User: What chemical problem does this site on the CheW-like domain-containing protein from Gammaproteobacteria pose?

Model: It mixes greasy strands with flexible loops and acidic side chains, so a binder must cover nonpolar surface while accommodating nearby charge. Everything said here about structures and binding comes from computation rather than measurement.

User: The target sequence is MAQLPSDISSLLIPMQGRPWMVPNIVVAEVIPLRQPDRPGHGPEWLLGWLSWRDQQIPLLSFEKLNESGQVTIGQDARIAVLNTVASKAPFYAVIVQGIPRLMKVAKDDPVEEPVDTGPAEAMYIQVGGDLAVIPDLDAIEGAVAGLQKPA

The starting design, a 73-residue minibinder, is MKSKEERREEMEEFRREFEEQVEKLPEHIRRAFKEYPIYFLILLVVFRPVWKKLDEEDKLKLLEALYRWVLNQ

Structure prediction before any mutation:
Amino acid sequence: MAQLPSDISSLLIPMQGRPWMVPNIVVAEVIPLRQPDRPGHGPEWLLGWLSWRDQQIPLLSFEKLNESGQVTIGQDARIAVLNTVASKAPFYAVIVQGIPRLMKVAKDDPVEEPVDTGPAEAMYIQVGGDLAVIPDLDAIEGAVAGLQKPA
Amino acid sequence: MKSKEERREEMEEFRREFEEQVEKLPEHIRRAFKEYPIYFLILLVVFRPVWKKLDEEDKLKLLEALYRWVLNQ
């Protein structure tokens, strides 16, 4: 049998609903909440545009994109800037409800929770007695890509 | 937007393809994936945007890279 480590580190990212669970490479930077430039046109989940590292990046609400909530600005809200996984596509940002926390996940710990997912959710996972969501980065990156080239 | 049923079908197709590609891996890697399939599926799900763009040879390379990444954790 291959000698896998007993656990690996993941990020648990507070959200309005269930927290996200993702590998740490998904998050490029966490920055303080700040007001984006208004979008003018666009979907309701696009909150506006931020200047970050000399780039204009879209700030979005995961809850609006996922059709599971309203934009909420809690006392601990932050902005997470995410790497695009698939492409040379630009970074994008998401409002999160706190600082991501490092979580150790044992290789036999995760159990899939067979529940219906929202449009931007890939799967629900029970881990360490908590329910977390794996975001559907394919859906999110696809939505972001559409912003640069209107259909 | 995609319907709930369309998203379910896409995820099911992705899972079938993942399982098919796992069967093509070298024995020691294949055993690891088959012993902890949910663990590796979670990791791969995050990389689904990349997976969709790869041909079969490169999909196998991605699975091997995931295995090596995990070993170095």

With the start as the reference, how does the first trial, M11→G/Y36→D/Y39→R/P49→Y, fare?

Model: Predicted binding is weaker. The binder sits differently, G11 gives up methionine's contact with target A122, and R39 lacks tyrosine's fit against target I8. D36 lies near target D109, where like charges probably repel, although Y49 gains hydrogen bonds to target T84 and E141.

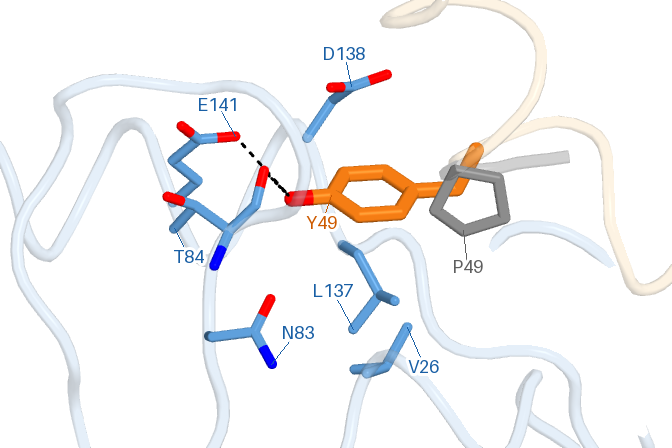
P49→Y with target T84, L137, D138 and E141, the old binder overlaid on the new pose; old side chains are gray, new ones orange and target residues blue. Throughout, dashed lines are the polar contacts of just the one model drawn; the text goes by what most predictions agree on, which may be fewer bonds.

User: What about R7→V/M11→L/Y39→R/K53→F?

Model: It is expected to be a much weaker binder. Valine cannot make R7's side-chain hydrogen bond to the target T117 backbone, but the model finds no reliable placement, so contacts cannot explain the result.

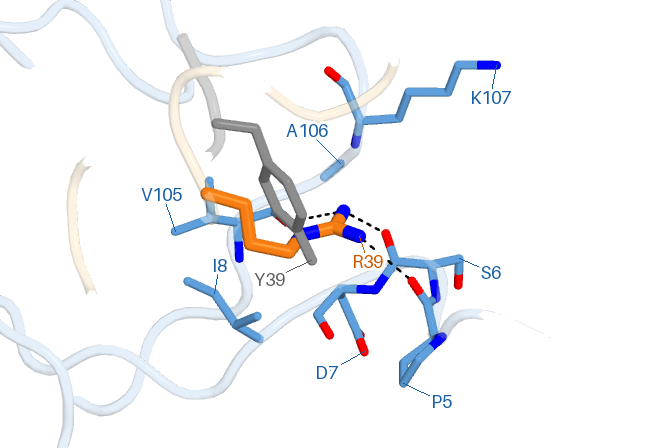
Y39→R with target I8, V105 and K107.

User: And the neutral polar swaps R8→Q/R48→S/P49→S/K52→Q?

Model: They are predicted to diminish binding greatly. In the binder's third helix, R48 forms salt bridges with target D136 and D138, and K52 with D138. Their replacements only graze D138, suggesting that this acidic patch needs positive partners.

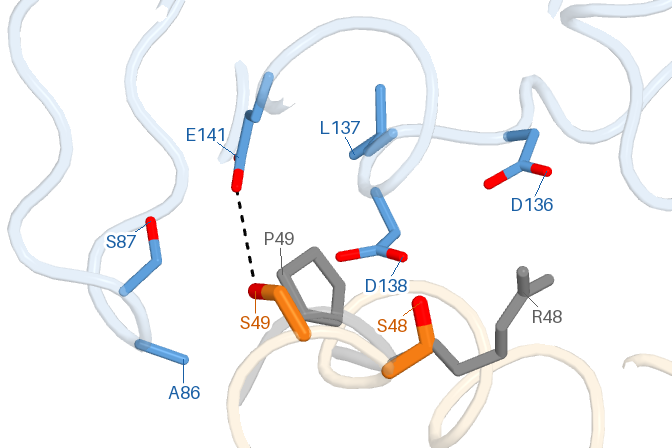
P49→S and R48→S with target D136, L137 and D138.

User: How does R7→K/F40→R/R48→K/P49→K do?

Model: It scores far below the reference. K7 and K48 both pair with target D136, but R40 abandons phenylalanine's nonpolar contact with target L4. The binder moves, and its I42 leaves target P110. Added positive charge apparently does not compensate.

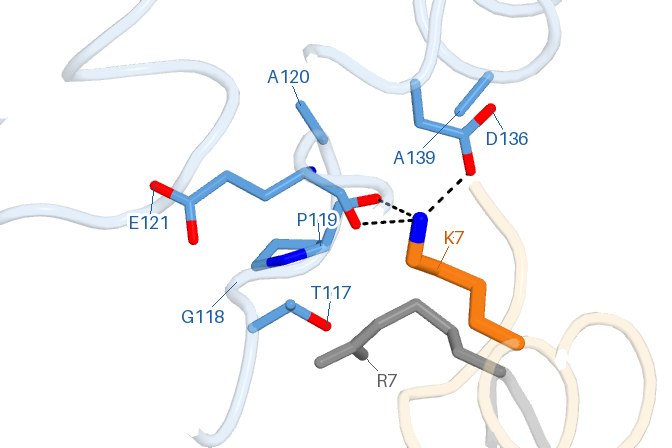
R7→K with target P119, E121 and D136.

User: What happens with Y36→R/V46→L?

Model: This is predicted to boost binding, and it becomes the reference. In the third helix, V46 meets only target P23, whereas the longer leucine also reaches V22, I134, P135 and L137, plausibly filling a hydrophobic hollow. R36, in a binder loop, adds hydrogen bonds to the target backbone at P5 and S6. Either swap could be responsible.

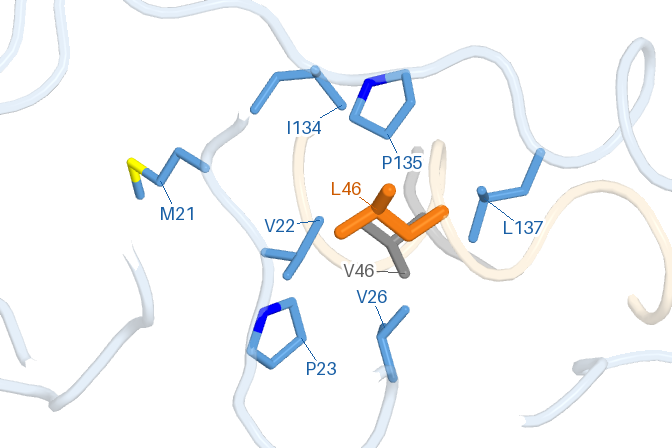
V46→L with target V22, P23, I134, P135 and L137.

User: Then L46→I/P49→A?

Model: The pair is expected to reduce affinity. Isoleucine branches closer to the backbone and misses target V22 and P135, so shape may matter as well as greasiness. A49 still meets target D138, but binder R48 and K52 lie less snugly against it.

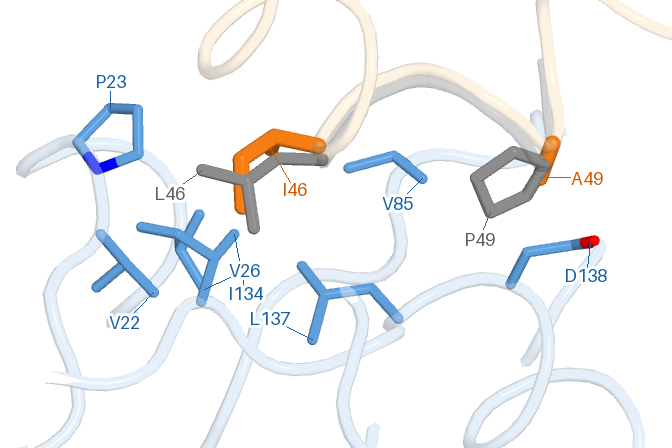
L46→I and P49→A with target V22, P23, I134 and D138.

User: What comes of L41→H/L46→W/L71→Q/Q73→H?

Model: Predicted binding is weaker. W46 keeps only target P23, perhaps being too bulky for the hollow, and the binder settles differently. The more polar H41 and Q71 largely surrender the leucines' contacts with target M123 and L4.

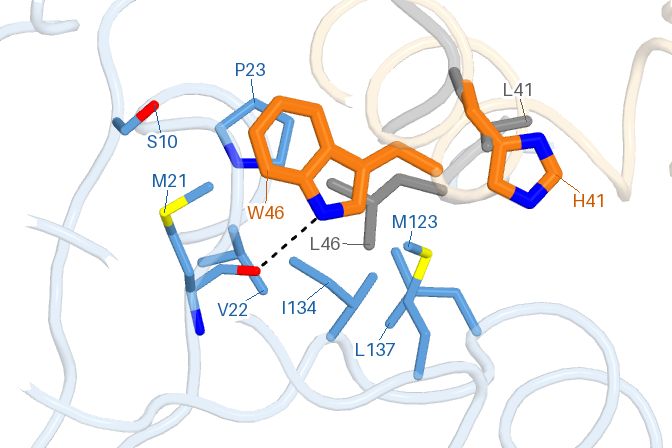
L46→W and L41→H with target P23, M123, I134 and L137.

User: And Y39→M/L44→A/R48→K/P49→G, all in the third helix?

Model: This design is expected to be a stronger binder and takes over as the reference. M39 keeps tyrosine's contact with target I8, while the backbones of binder residues 38 and 39 now hydrogen-bond to target D109. Binder I42 regains target P110, and K48 preserves the salt bridges to target D136 and D138. Position 44 stays clear of the target and G49 only brushes it. The helix may seat better, though no swap can be credited alone.

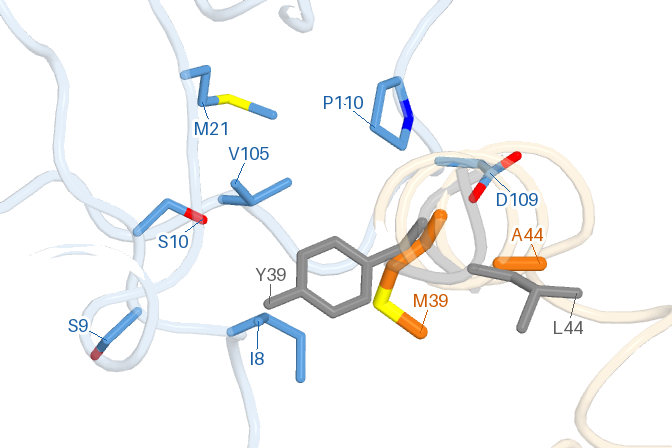
Y39→M and L44→A with target I8, V105, D109 and P110.

User: Where does P37→R/L46→I/G49→H/L71→Y land?

Model: It scores far below the reference. Y71, in the binder's fourth helix, loses leucine's hold on target L4. H49 meets target D138 and E141, and binder E10 ends up near D138, a possible repulsion. I46 keeps leucine's current partners, so the contacts explain this drop only partly.

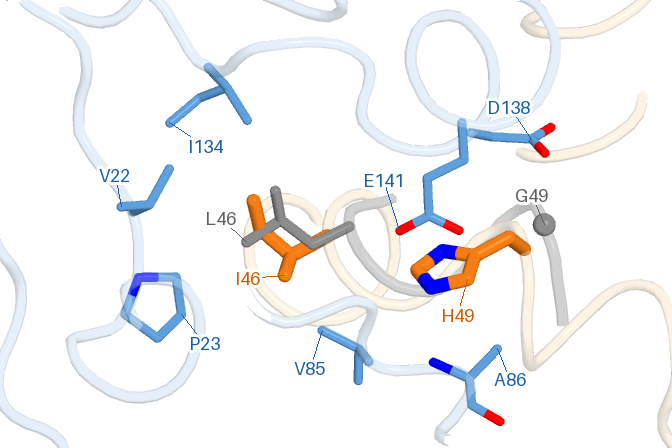
L46→I and G49→H with target P23, I134, D138 and E141.

User: What does M1→Y/V70→M do?

Model: Predicted binding is about the same, so the reference stays. Y1 drops methionine's contact with target P119, while the longer M70 adds target L4 to valine's partner, I8. These changes may cancel, or both may matter little.

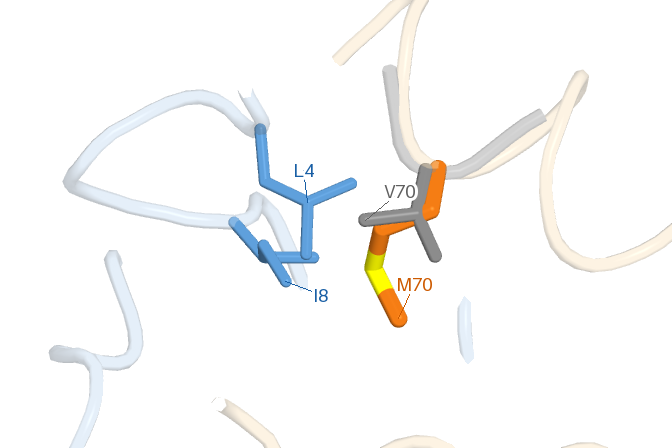
V70→M with target L4 and I8.

User: And R7→Q/R8→I, in the first helix?

Model: It scores about level with the reference and is not kept. Q7 hydrogen-bonds to the target backbone at P119 instead of T117, and the salt bridges from binder positions 4 and 8 to target D116 disappear. Those charge pairs look dispensable, perhaps because they are exposed to water.

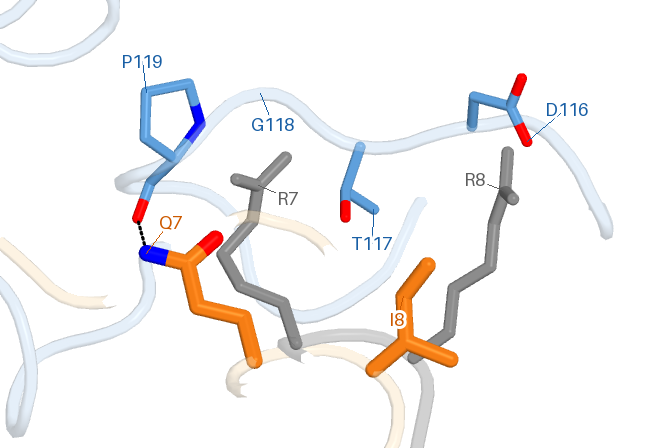
R7→Q and R8→I with target D116, T117 and P119.

User: How about I38→K/I42→V/K52→H/L71→Y?

Model: These swaps are predicted to diminish binding. The shorter V42 no longer reaches target M123 or I134, and K38 loses isoleucine's contacts with target D109 and P110. H52 forfeits the salt bridge to target D138, and Y71 again misses target L4. The binder repositions, so blame is hard to assign.

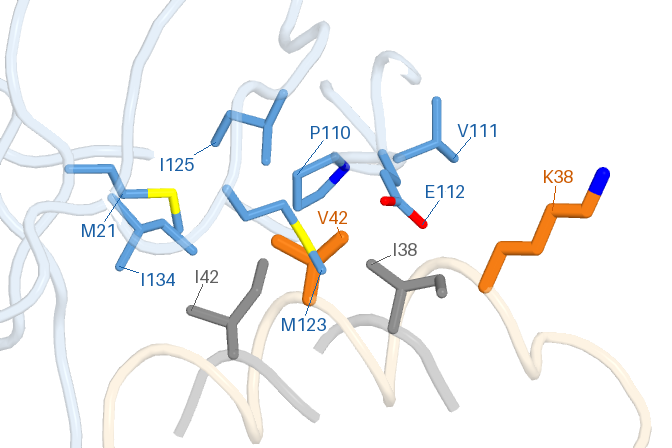
I42→V and I38→K with target P110, M123, I125 and I134.

User: What follows from I38→V/L46→A/K53→L/L71→I?

Model: They are expected to reduce affinity sharply. A46 retains target P23 but falls short of I134 and L137, probably leaving the hollow underfilled. I71 only skims target L4, whereas V38 preserves the backbone hydrogen bond to target D109.

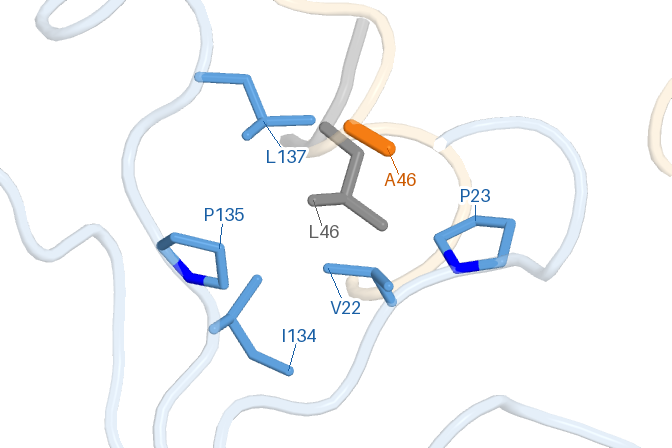
L46→A with target P23, I134 and L137.

User: And F14→L/R36→Y/I38→L/F47→G?

Model: Predicted binding is much weaker. Y36 lies against target L4, P5, I8 and K107, but the binder is displaced and residues 38 and 39 lose their hydrogen bonds to target D109. G47 removes the ring covering target V85 and may loosen the helix.

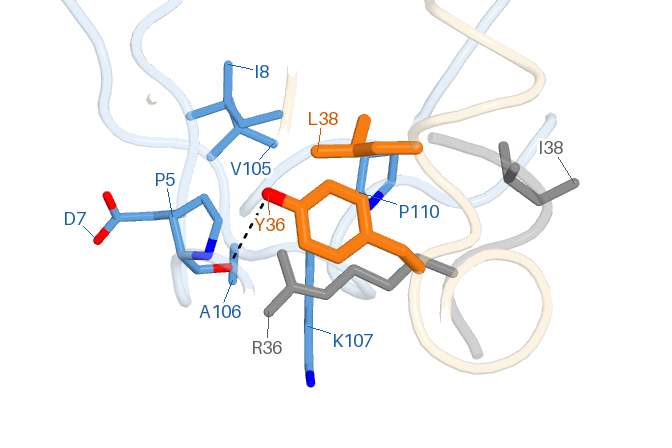
R36→Y and I38→L with target P5, I8, K107 and P110.

User: What is the outcome for M1→W/R7→S/L41→W/I42→M?

Model: It is expected to be a weaker binder. M42 keeps target M123 and I134 but loses P110 and I125, and S7 lets go of the target's T117 loop. W41 meets target M123 just as leucine does, and W1's added reach to target L65 and A139 apparently cannot compensate.

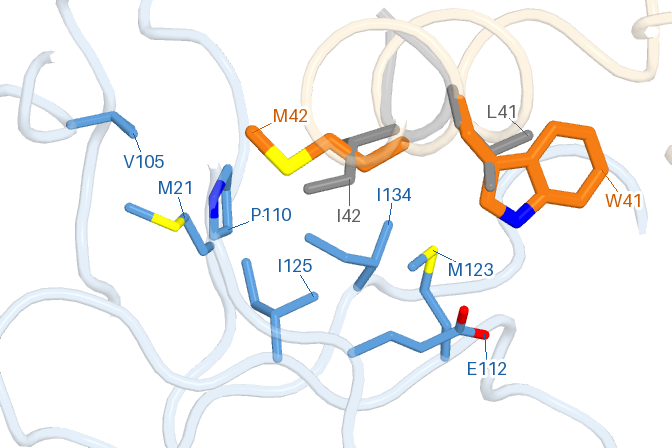
I42→M and L41→W with target P110, M123, I125 and I134.

User: How does L46→D/F47→Y compare?

Model: It scores far below the reference. Y47 still covers target V85, while D46 loses target I134 and puts a carboxylate against target P23 and L137. Stripping water from a charge in such greasy surroundings is the likelier cost.

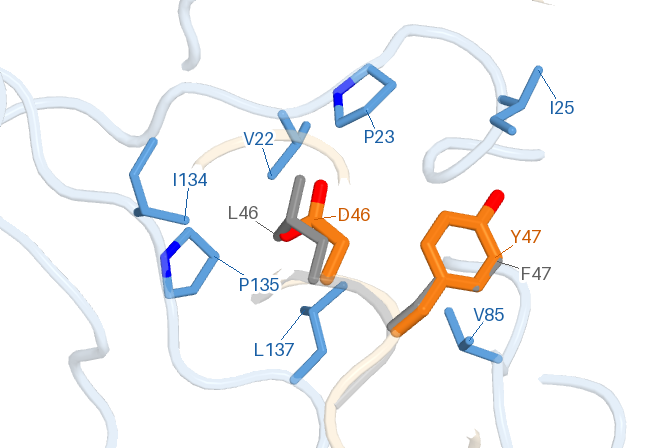
L46→D and F47→Y with target P23, V85, I134 and L137.

User: Which design is best overall?

Model: The one carrying Y36→R/Y39→M/L44→A/V46→L/R48→K/P49→G. Its predicted binding is far stronger than the start's, and its interface is modelled with confidence.

Its sequence is MKSKEERREEMEEFRREFEEQVEKLPEHIRRAFKERPIMFLILAVLFKGVWKKLDEEDKLKLLEALYRWVLNQ

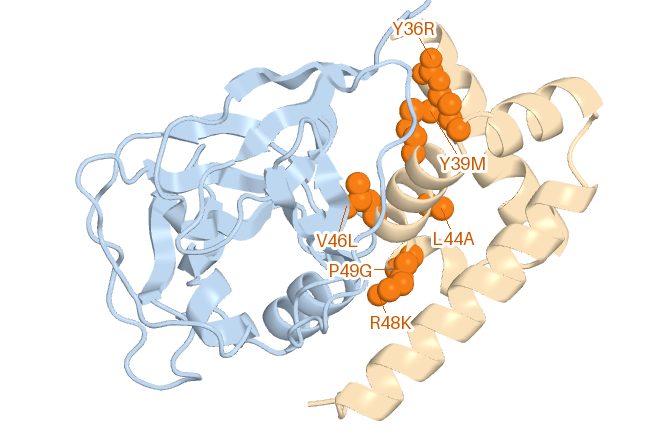
The whole final complex, with the target pale blue, the binder pale orange and side chains that differ from the start as orange spheres.

User: So what does this target want from a binder?

Model: The predictions favor an interface carried by the third helix, though grouped swaps leave individual roles inferred. They favor leucine at 46 against target P23, I134 and L137, and isoleucine at 42 across target P110, M123, I125 and I134. Around these, nonpolar I38, M39, L41, F47 and L71 cover the target, with the backbone at 38 and 39 bonding to target D109. Positive side chains at 48 and 52 suit target D136 and D138, and the best design has arginine at 36 and glycine at 49.

The predictions disfavor designs with a tiny, bulky, beta-branched or acidic residue at 46, a shortened side chain at 42, an acid at 36, or neutral residues at both 48 and 52.